The target is an HTH LytTR-type domain-containing protein from Prevotellaceae.

Target sequence: MPTHMKYTIFNRRTELLRVPLAKAMFYEAYGNYCYGVFPNKQKVMLPVGLTTVEEMLHKQAAETAPTFLRIGKRYIVNADMIVQVNLTNHKLVLSDFEHEGNFALPMSKEALKTIKRLYEDNTLWK

Starting nanobody, numbered sequentially along the chain: QVQLQESGGGLVQAGGSLRLSCKASGITNQIAYVTWYRQAPGKERELVALINILDEVKTVDSVKGRFTISRDNVQNTVYLEMNNLKPEDTAVYYCNAVVIFRRGGYWGQGTQVTVSS

This is the structural model for those sequences.
């Protein structure tokens, strides 16, 4: 069955945005709004905040859609893109390994430890 | 594998209270979110509340101030406390577990909540 990409339409007086919310690397809060940051490093300012984006993503949850994690007031991250949880430097590192570079998101050690636990059952190191 | 069992539904008079439980078993440390949905007859399933692994919660506007979601990690159970119930809250309530290593969610079988006037 082919993958169905869903677009969300934000229709404003001076612009229309057609955004595939589930393709983002992460979302970052900006006042009452947020930015969606995509693998090609494009930033798209959305006319809604993270709480609304979180709700929209959950309504789009399907067997093929990635899992997004709300992290405090600042971020929603695409868990499929997490490549490193760096406790020493207080960073969550995201990459799709297709586009050059990565994204290093600062966050608390408490949040990082919690995220790390989601992945520990698949650890290759003993 | 994650298994979910909802409980706590029933018949209640308007203004009353119920507490729903969603007990998880299996590989529960991989659950990223537990979400409550509800579906009234002839209507689409709608999000009610969610809680993530950081204990960050969200309730939708229609139940804000009336419903509270919480988690007991010892019992592997997520609760939905429903207060000041109204007839429009009548629905089958489902919990859903989102796990990052398996696309899609795991669903419980649902529990009926009926609010009489």
């Amino acid at each position: 069955m082919p993958t169905h990409m869903k677009y969300t339409i934000f229709n404003r007086r001076t612009e229309l945005l057609r955004v595939p919310l589930a393709k983002a690397m992460f979302y970052e809060a900006y006042g009452n709004y947020c930015y969606g940051v995509f693998p090609n490093k494009q930033k798209v300012m959305l006319p809604v905040g993270l709480t609304t984006v979180e709700e929209m993503l959950h309504k789009q949850a399907a067997e093929t859609a990635p899992t997004f994690l709300r992290i405090g007031k600042r971020y929603i991250v695409n868990a499929d893109m997490i490549v490193q949880v760096n406790l020493t430097n207080h960073k969550l590192v995201l990459s799709d390994f297709e586009h050059e570079g990565n994204f290093a998101l600062p966050m608390s050690k408490e949040a990082l430890k919690t995220i790390k636990r989601l992945y520990e059952d698949n650890t290759l190191w003993k | 594998q994650v298994q979910l069992q909802e409980s706590g539904g029933g018949l209640v008079q308007a203004g009353g209270s119920l507490r729903l439980s969603c007990k998880a078993s299996g590989i529960t440390n991989q659950i990223a979110y537990v979400t409550w949905y509800r579906q009234a007859p002839g209507k689409e399933r709608e999000l009610v509340a969610l809680i993530n692994i950081l204990d960050e919660v969200k309730t939708v506007d229609s139940v804000k101030g009336r419903f509270t979601i919480s988690r007991d990690n010892v019992q592997n159970t997520v609760y939905l406390e429903m207060n000041n119930l109204k007839p429009e809250d009548t629905a089958v309530y489902y919990c859903n577990a989102v796990v990052i290593f398996r696309r899609g969610g795991y669903w419980g079988q649902g529990t009926q909540v009926t609010v009489s006037s």

Every structure and every effect on binding described here comes from computation, not from experiment.

## Round 1: G104D

The binder's G104, in CDR3, only grazes target A62 and E63. With G104D on the binder, predicted affinity is about level with that of the starting sequence, which remains the working design. The aspartate rests against target E63, but binder Y37, L47 and I100 each give up a contact, perhaps offsetting any benefit.

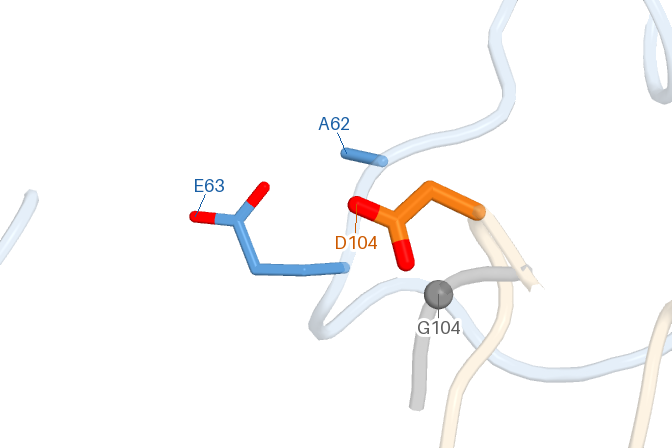
G104D beside target A62 and E63, with the old side chain in gray, the new one in orange and target residues in blue. Each close-up shows one of several predicted models, with close polar atoms joined by dashes; the text goes by what most predictions agree on, which may be fewer bonds.

## Round 2: I53Y

In CDR2, I53 lies against the target's helical residues T114 and L118. The computed verdict on I53Y is a gain, and the edit joins the working design. The tyrosine keeps T114 and hydrogen-bonds to the backbone of target R70, while binder I27 and Q30 pick up target D121 and E120. The benefit may owe as much to this CDR1 adjustment as to the tyrosine itself.

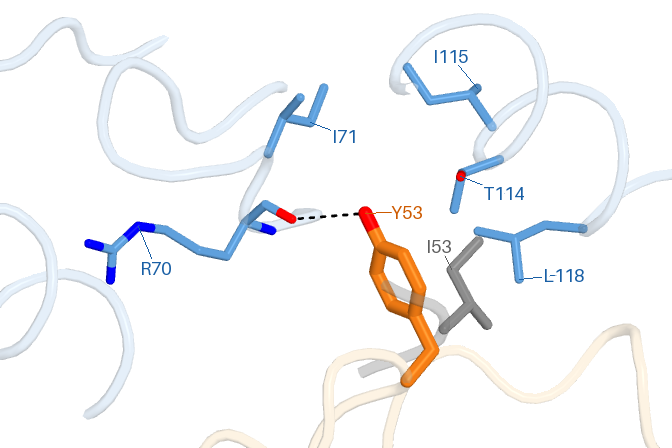
I53Y among target R70, I71, T114, I115 and L118.

## Round 3: G104P

This edit puts proline in place of the CDR3 glycine that skirts target A62 and E63. Carrying G104P, the binder is predicted to be far weaker than the working design, which stands. No reliable pose emerges. Proline restricts the backbone, and the loop may be unable to accommodate that in this sequence context.

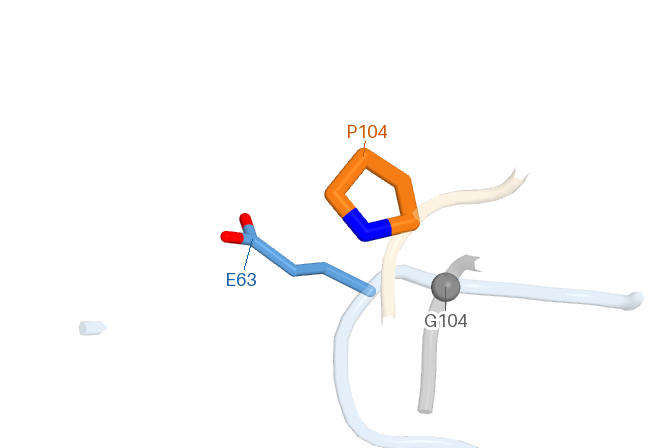
G104P next to target E63.

## Round 4: N29L and N52D

N29 in CDR1 hydrogen-bonds to the target backbone at R117 and E120, and N52 in CDR2 lightly brushes target E54 and R70. With N29L and N52D, modelled affinity falls sharply, and both are dropped. The binder cannot be placed with confidence. Leucine cannot form side-chain hydrogen bonds and aspartate brings negative charge near E54, so either could be responsible.

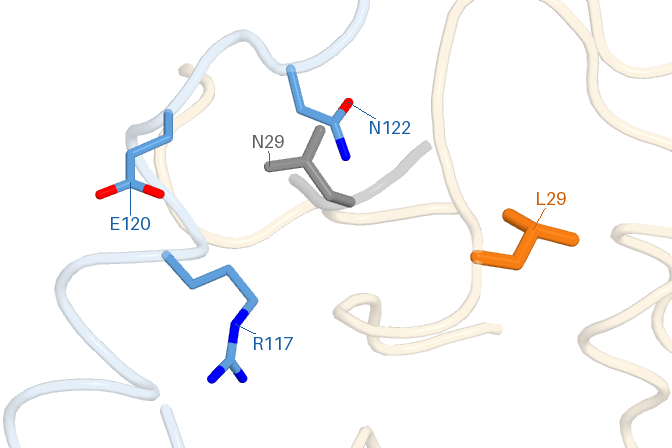
N29L, overlaid on the earlier design's pose, near target R117, E120 and N122.

## Round 5: N52H

Here the binder's N52, in marginal contact with target E54 and R70, changes alone. For N52H the computed verdict is a loss, so asparagine stays. Histidine presses on R70, but its binder neighbor Y53 loses the hydrogen bond to that residue's backbone. The larger ring may nudge CDR2 out of position.

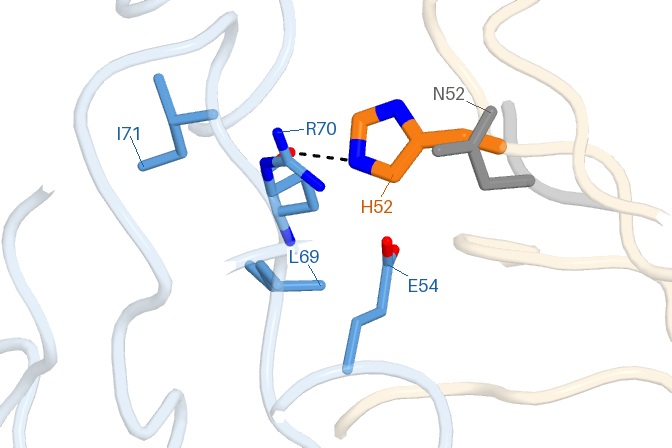
N52H with target E54, L69, R70 and I71.

## Round 6: Q30K and Y33Q

Both edits fall in CDR1. Q30 touches target L118 and E120, bonding to the latter's backbone. Y33 lies against target E54 and H58 and hydrogen-bonds to E54 and the R70 backbone. Carrying Q30K and Y33Q, the binder is expected to be much weaker, and neither is kept. With no dependable pose, the cause is uncertain, though removing the tyrosine's nonpolar surface may contribute.

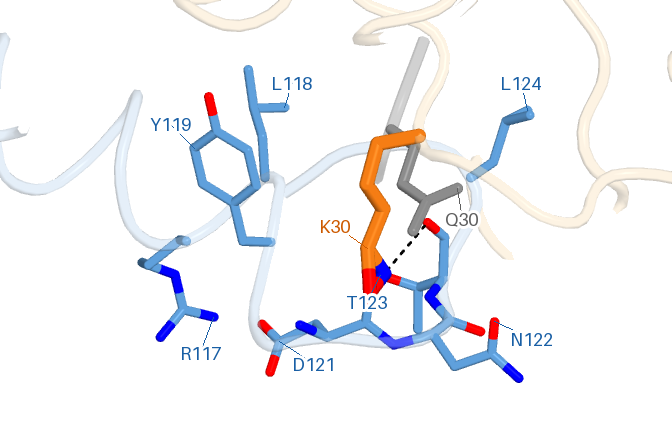
Q30K near target R117, L118, Y119 and D121.

## Round 7: K58L

The binder's K58, in CDR2, contacts target T51 and forms a salt bridge with E55. With K58L, predicted affinity rises, and the working design takes the edit. Leucine spans target T51, E54 and E55, while binder A32 and F101 gain target L118 and Y119. Exposed salt bridges often contribute little, and covering the carbon-rich parts of these helical side chains is plausibly worth more.

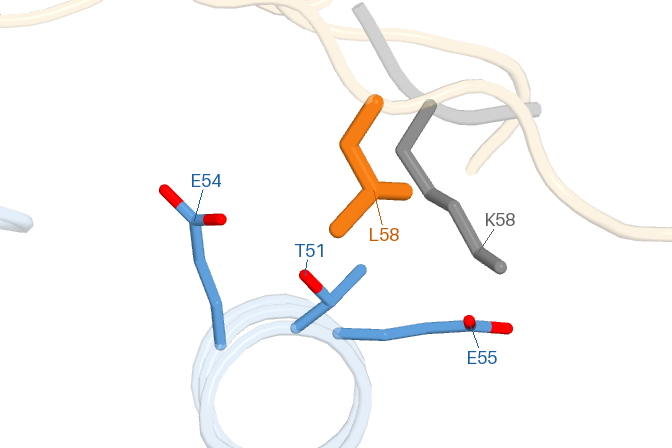
K58L against target T51, E54 and E55.

## Round 8: Y33K and I100F

Y33 in CDR1 now covers target E54, H58 and L69 with its hydrogen bonds intact, and I100 in CDR3 nestles against target A79, L118 and Y119. The computed verdict on Y33K with I100F is a heavy loss, and the pair is discarded. No convincing complex forms in the model. A partly buried charge at 33 or an oversized ring at 100 could explain this.

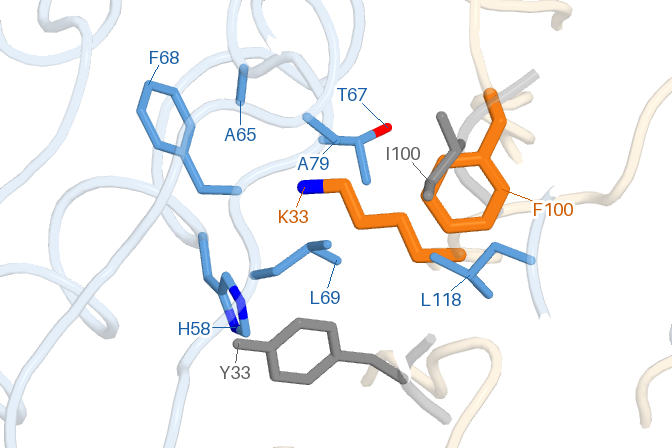
I100F and Y33K with target H58, L69, A79 and L118.

## Round 9: N52W, Y53Q, I100N and F101Y

In CDR2, N52 grazes target R70, while Y53 bonds to its backbone and touches target T114 and L118. In CDR3, I100 meets target A79, L118 and Y119, and F101 shares Y119. Carrying all four edits, the binder is predicted to be far weaker, and the working design is unchanged. The pose is unresolved. Polar amides facing the hydrophobic patch around L118 are one possible cause, and the bulk of tryptophan is another.

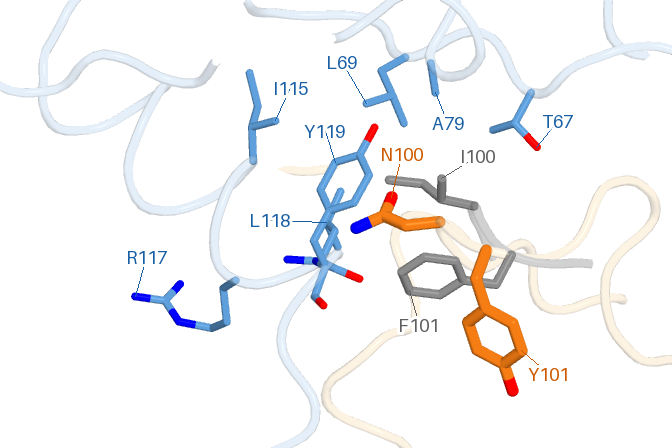
I100N and F101Y, superimposed on the earlier design's pose, near target A79, L118 and Y119.

## Round 10: A32L

The methyl group of A32, in CDR1, rests on target L118. With A32L, modelled affinity drops steeply, so alanine is retained. Leucine reaches both target L69 and L118, but binder N29 and Q30 lose hydrogen bonds to the target backbone, and I100 leaves target A79. The extra bulk seems to act as a wedge, gaining one contact at the expense of those around it.

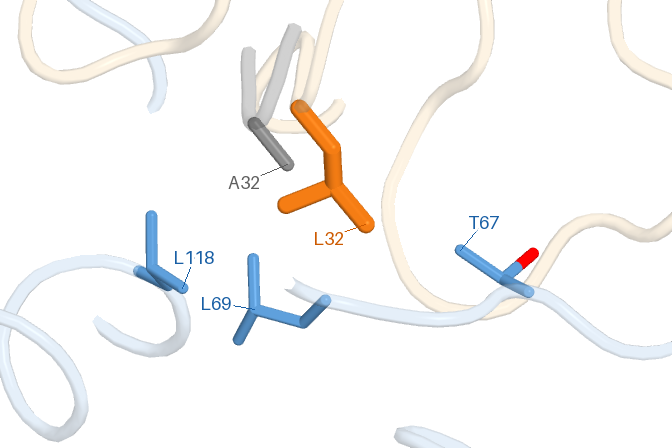
A32L beside target T67, L69 and L118.

## Round 11: N29S, Q30K, Y33I and G104P

In CDR1, N29 bonds to the target backbone at R117 and E120, Q30 bonds to it at E120, and Y33 engages target E54, H58, L69 and R70. G104 in CDR3 skims target A62 and E63. The computed verdict on the four edits is a loss, and none is carried forward.

On the target, S29 now finds T123, K30 finds L118 and Y119, I33 keeps H58 and L69, and P104 meets E63. The hydrogen bonds of the replaced CDR1 residues are gone, which may outweigh the new packing, but no single edit can be blamed.

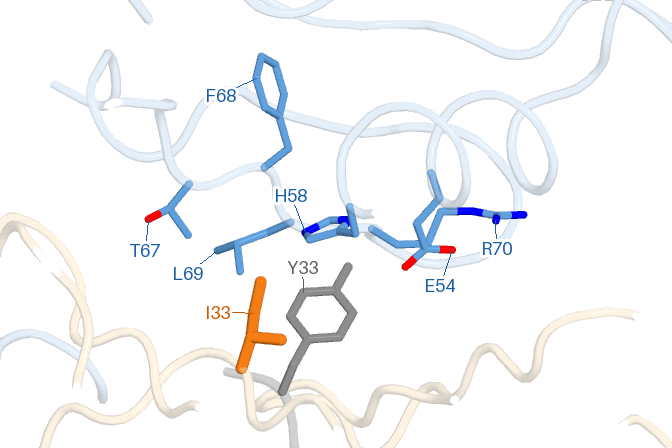
Y33I among target E54, H58, L69 and R70.

## Round 12: L50I, Y53D, I100F and G104K

In CDR2, L50 touches target H58, and Y53 engages target R70, T114 and L118. In CDR3, I100 contacts target A79, L118 and Y119, and G104 scarcely reaches target A62 and E63. Carrying these edits, the binder is expected to be much weaker, and the set is dropped. There is no trustworthy pose to inspect, although an aspartate facing nonpolar L118 is a reasonable suspect, as is crowding at binder position 100.

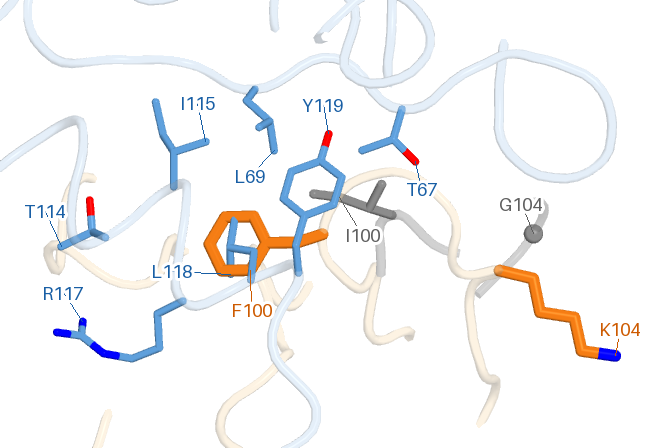
I100F and G104K, placed on the earlier design's pose, with target T67, L69, L118 and Y119.

## Round 13: L54F

The binder's L54, in CDR2, leans on target T114. With L54F, predicted affinity decreases, and leucine stays. The ring adds target I71 and A111, but binder Y53 loses its bond to the R70 backbone and Y33 its packing on target E54. Making room for phenylalanine probably displaces these residues.

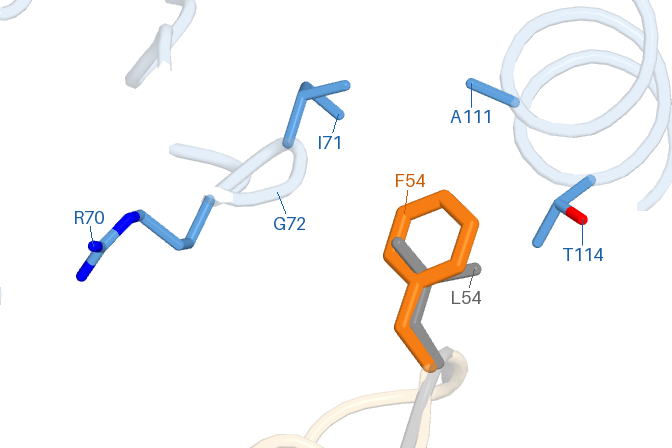
L54F with target R70, I71, G72, A111 and T114.

## Round 14: Y53V, E56S, I100L and R103K

In CDR2, Y53 engages target R70, T114 and L118, while E56 brushes target R70 and G72. In CDR3, I100 sits on target A79, L118 and Y119, and R103 runs along target T64 to P66, bonding to the T64 backbone and pairing with D80. The computed verdict is a gain, and all four edits enter the working design.

V53 holds T114 and L118 without the tyrosine's hydrogen bond, S56 settles on R70, L100 adds target T67, and K103 lies against target E63. Binder L54 also regains target I71 and A111. Smaller side chains may let CDR2 seat more closely, though the credit cannot be divided among the edits.

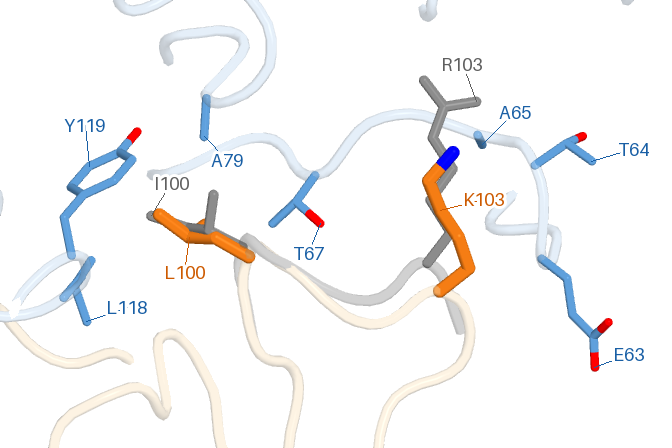
R103K and I100L with target E63, T67, A79, L118 and Y119.

## Round 15: V98A

V98 in CDR3 now makes only glancing contact with target T67. Carrying V98A, the binder is predicted to bind about as well as the working design, which keeps valine. Alanine touches T67 just as lightly, suggesting that little depends on the two missing methyl groups.

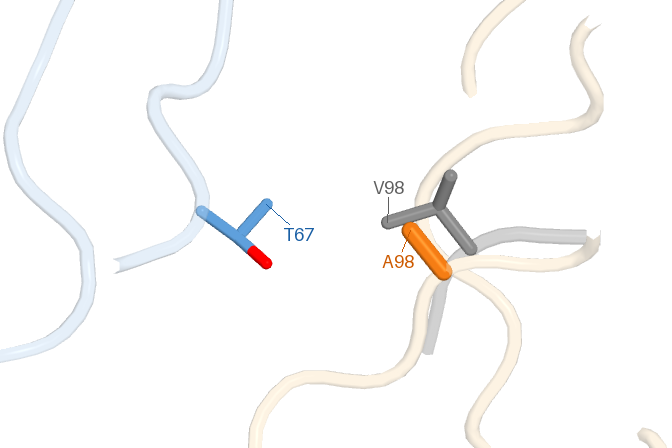
V98A next to target T67.

## Round 16: Y33I and G104P

Y33 in CDR1 still covers target E54, H58 and L69, with hydrogen bonds to E54 and the R70 backbone. G104 in CDR3 grazes target E63. With Y33I and G104P, modelled affinity increases, and both are adopted.

I33 rests on H58 and P104 on E63. In the binder's framework, Y37 gains a bond to the H58 backbone and a contact with target A61, and L47 reaches target E55. The smaller residue at 33 may let the framework approach this helix. Proline fares badly alone in round 3, and both edits belong to the losing set of round 11, so their value appears to depend on the surrounding sequence.

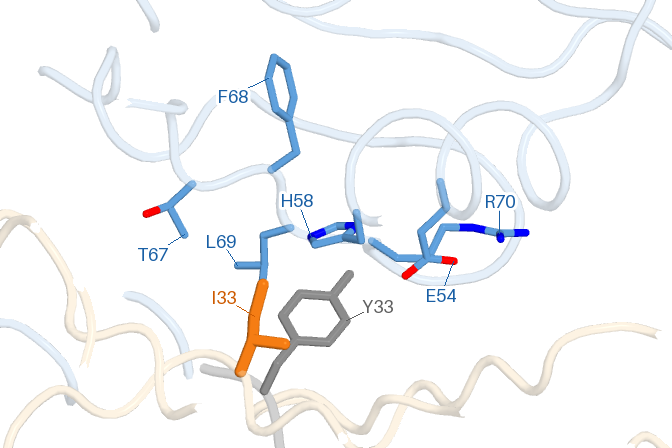
Y33I with target E54, H58, T67, L69 and R70.

## Round 17: A32N

This edit replaces the CDR1 alanine that sits on target L118. The computed verdict on A32N is a large loss, and alanine remains. Asparagine only skims target T67, L69 and L118, while binder Y37 and L47 lose contacts with target H58. Since nonpolar leucine also does poorly here, limited room is the likeliest common cause.

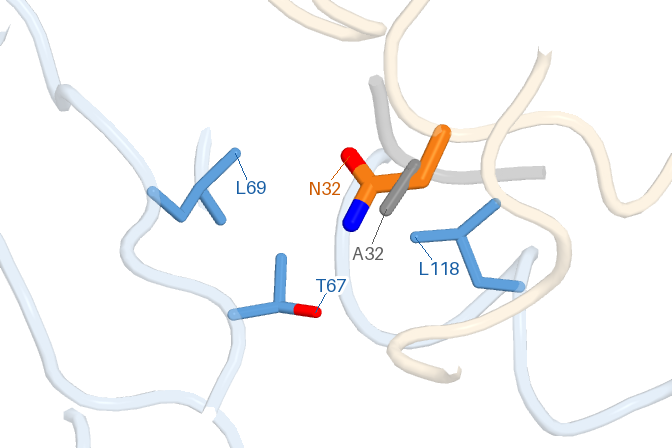
A32N near target T67, L69 and L118.

## Round 18: I31L

I31 in CDR1 hardly reaches target L118. Carrying I31L, the binder is expected to be about as strong as the working design, which is left as it is. Leucine makes no lasting contact with the target, consistent with a position at the margin of the interface.

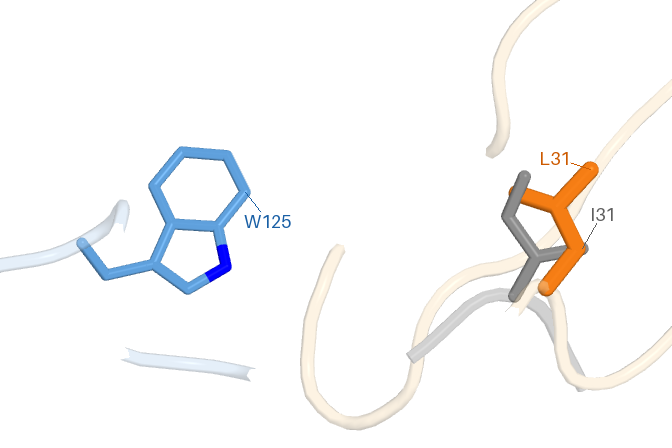
I31L with target W125.

## The final design and what the target favors

The best design is that of round 16, predicted to bind far better than the start. It carries Y33I, I53V, E56S, K58L, I100L, R103K and G104P.

Final sequence: QVQLQESGGGLVQAGGSLRLSCKASGITNQIAIVTWYRQAPGKERELVALINVLDSVLTVDSVKGRFTISRDNVQNTVYLEMNNLKPEDTAVYYCNAVVLFRKPGYWGQGTQVTVSS

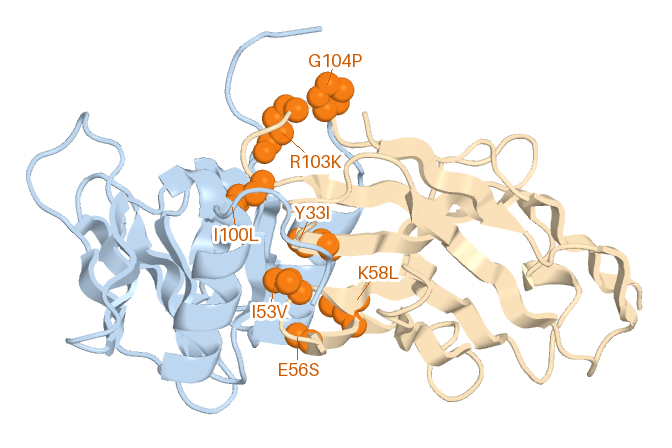
The final complex, with the target in pale blue, the binder in pale orange and side chains that differ from the start as orange spheres.

The predictions favor compact, mostly nonpolar side chains on two target surfaces. Around target L118, binder A32, V53, L54, L100 and F101 cover a patch that includes I71, A79, A111, T114 and Y119. Position 32 does best as alanine, and 54 prefers leucine to phenylalanine. Position 53 accepts aliphatic residues or tyrosine, and 100 accepts isoleucine or leucine.

Along target E54 to A61, the interface rests on binder I33, L50 and L58 together with framework Y37, L47, V60 and W107. Despite the nearby glutamates, leucine is favored over lysine at binder position 58. Polar links complete the modelled fit: binder Y37 and N52 bond to the target backbone at H58 and R70, and K103 bonds to target T67 and pairs with D80.

The predictions argue against added bulk at binder positions 32, 52 and 54. Less certainly, because the edits come in groups, they disfavor charged or amide side chains at 33 and 53, and phenylalanine or asparagine at 100. Positions 31 and 98 tolerate the modest changes tried, whereas proline at 104 is favored only alongside I33 in the final sequence context.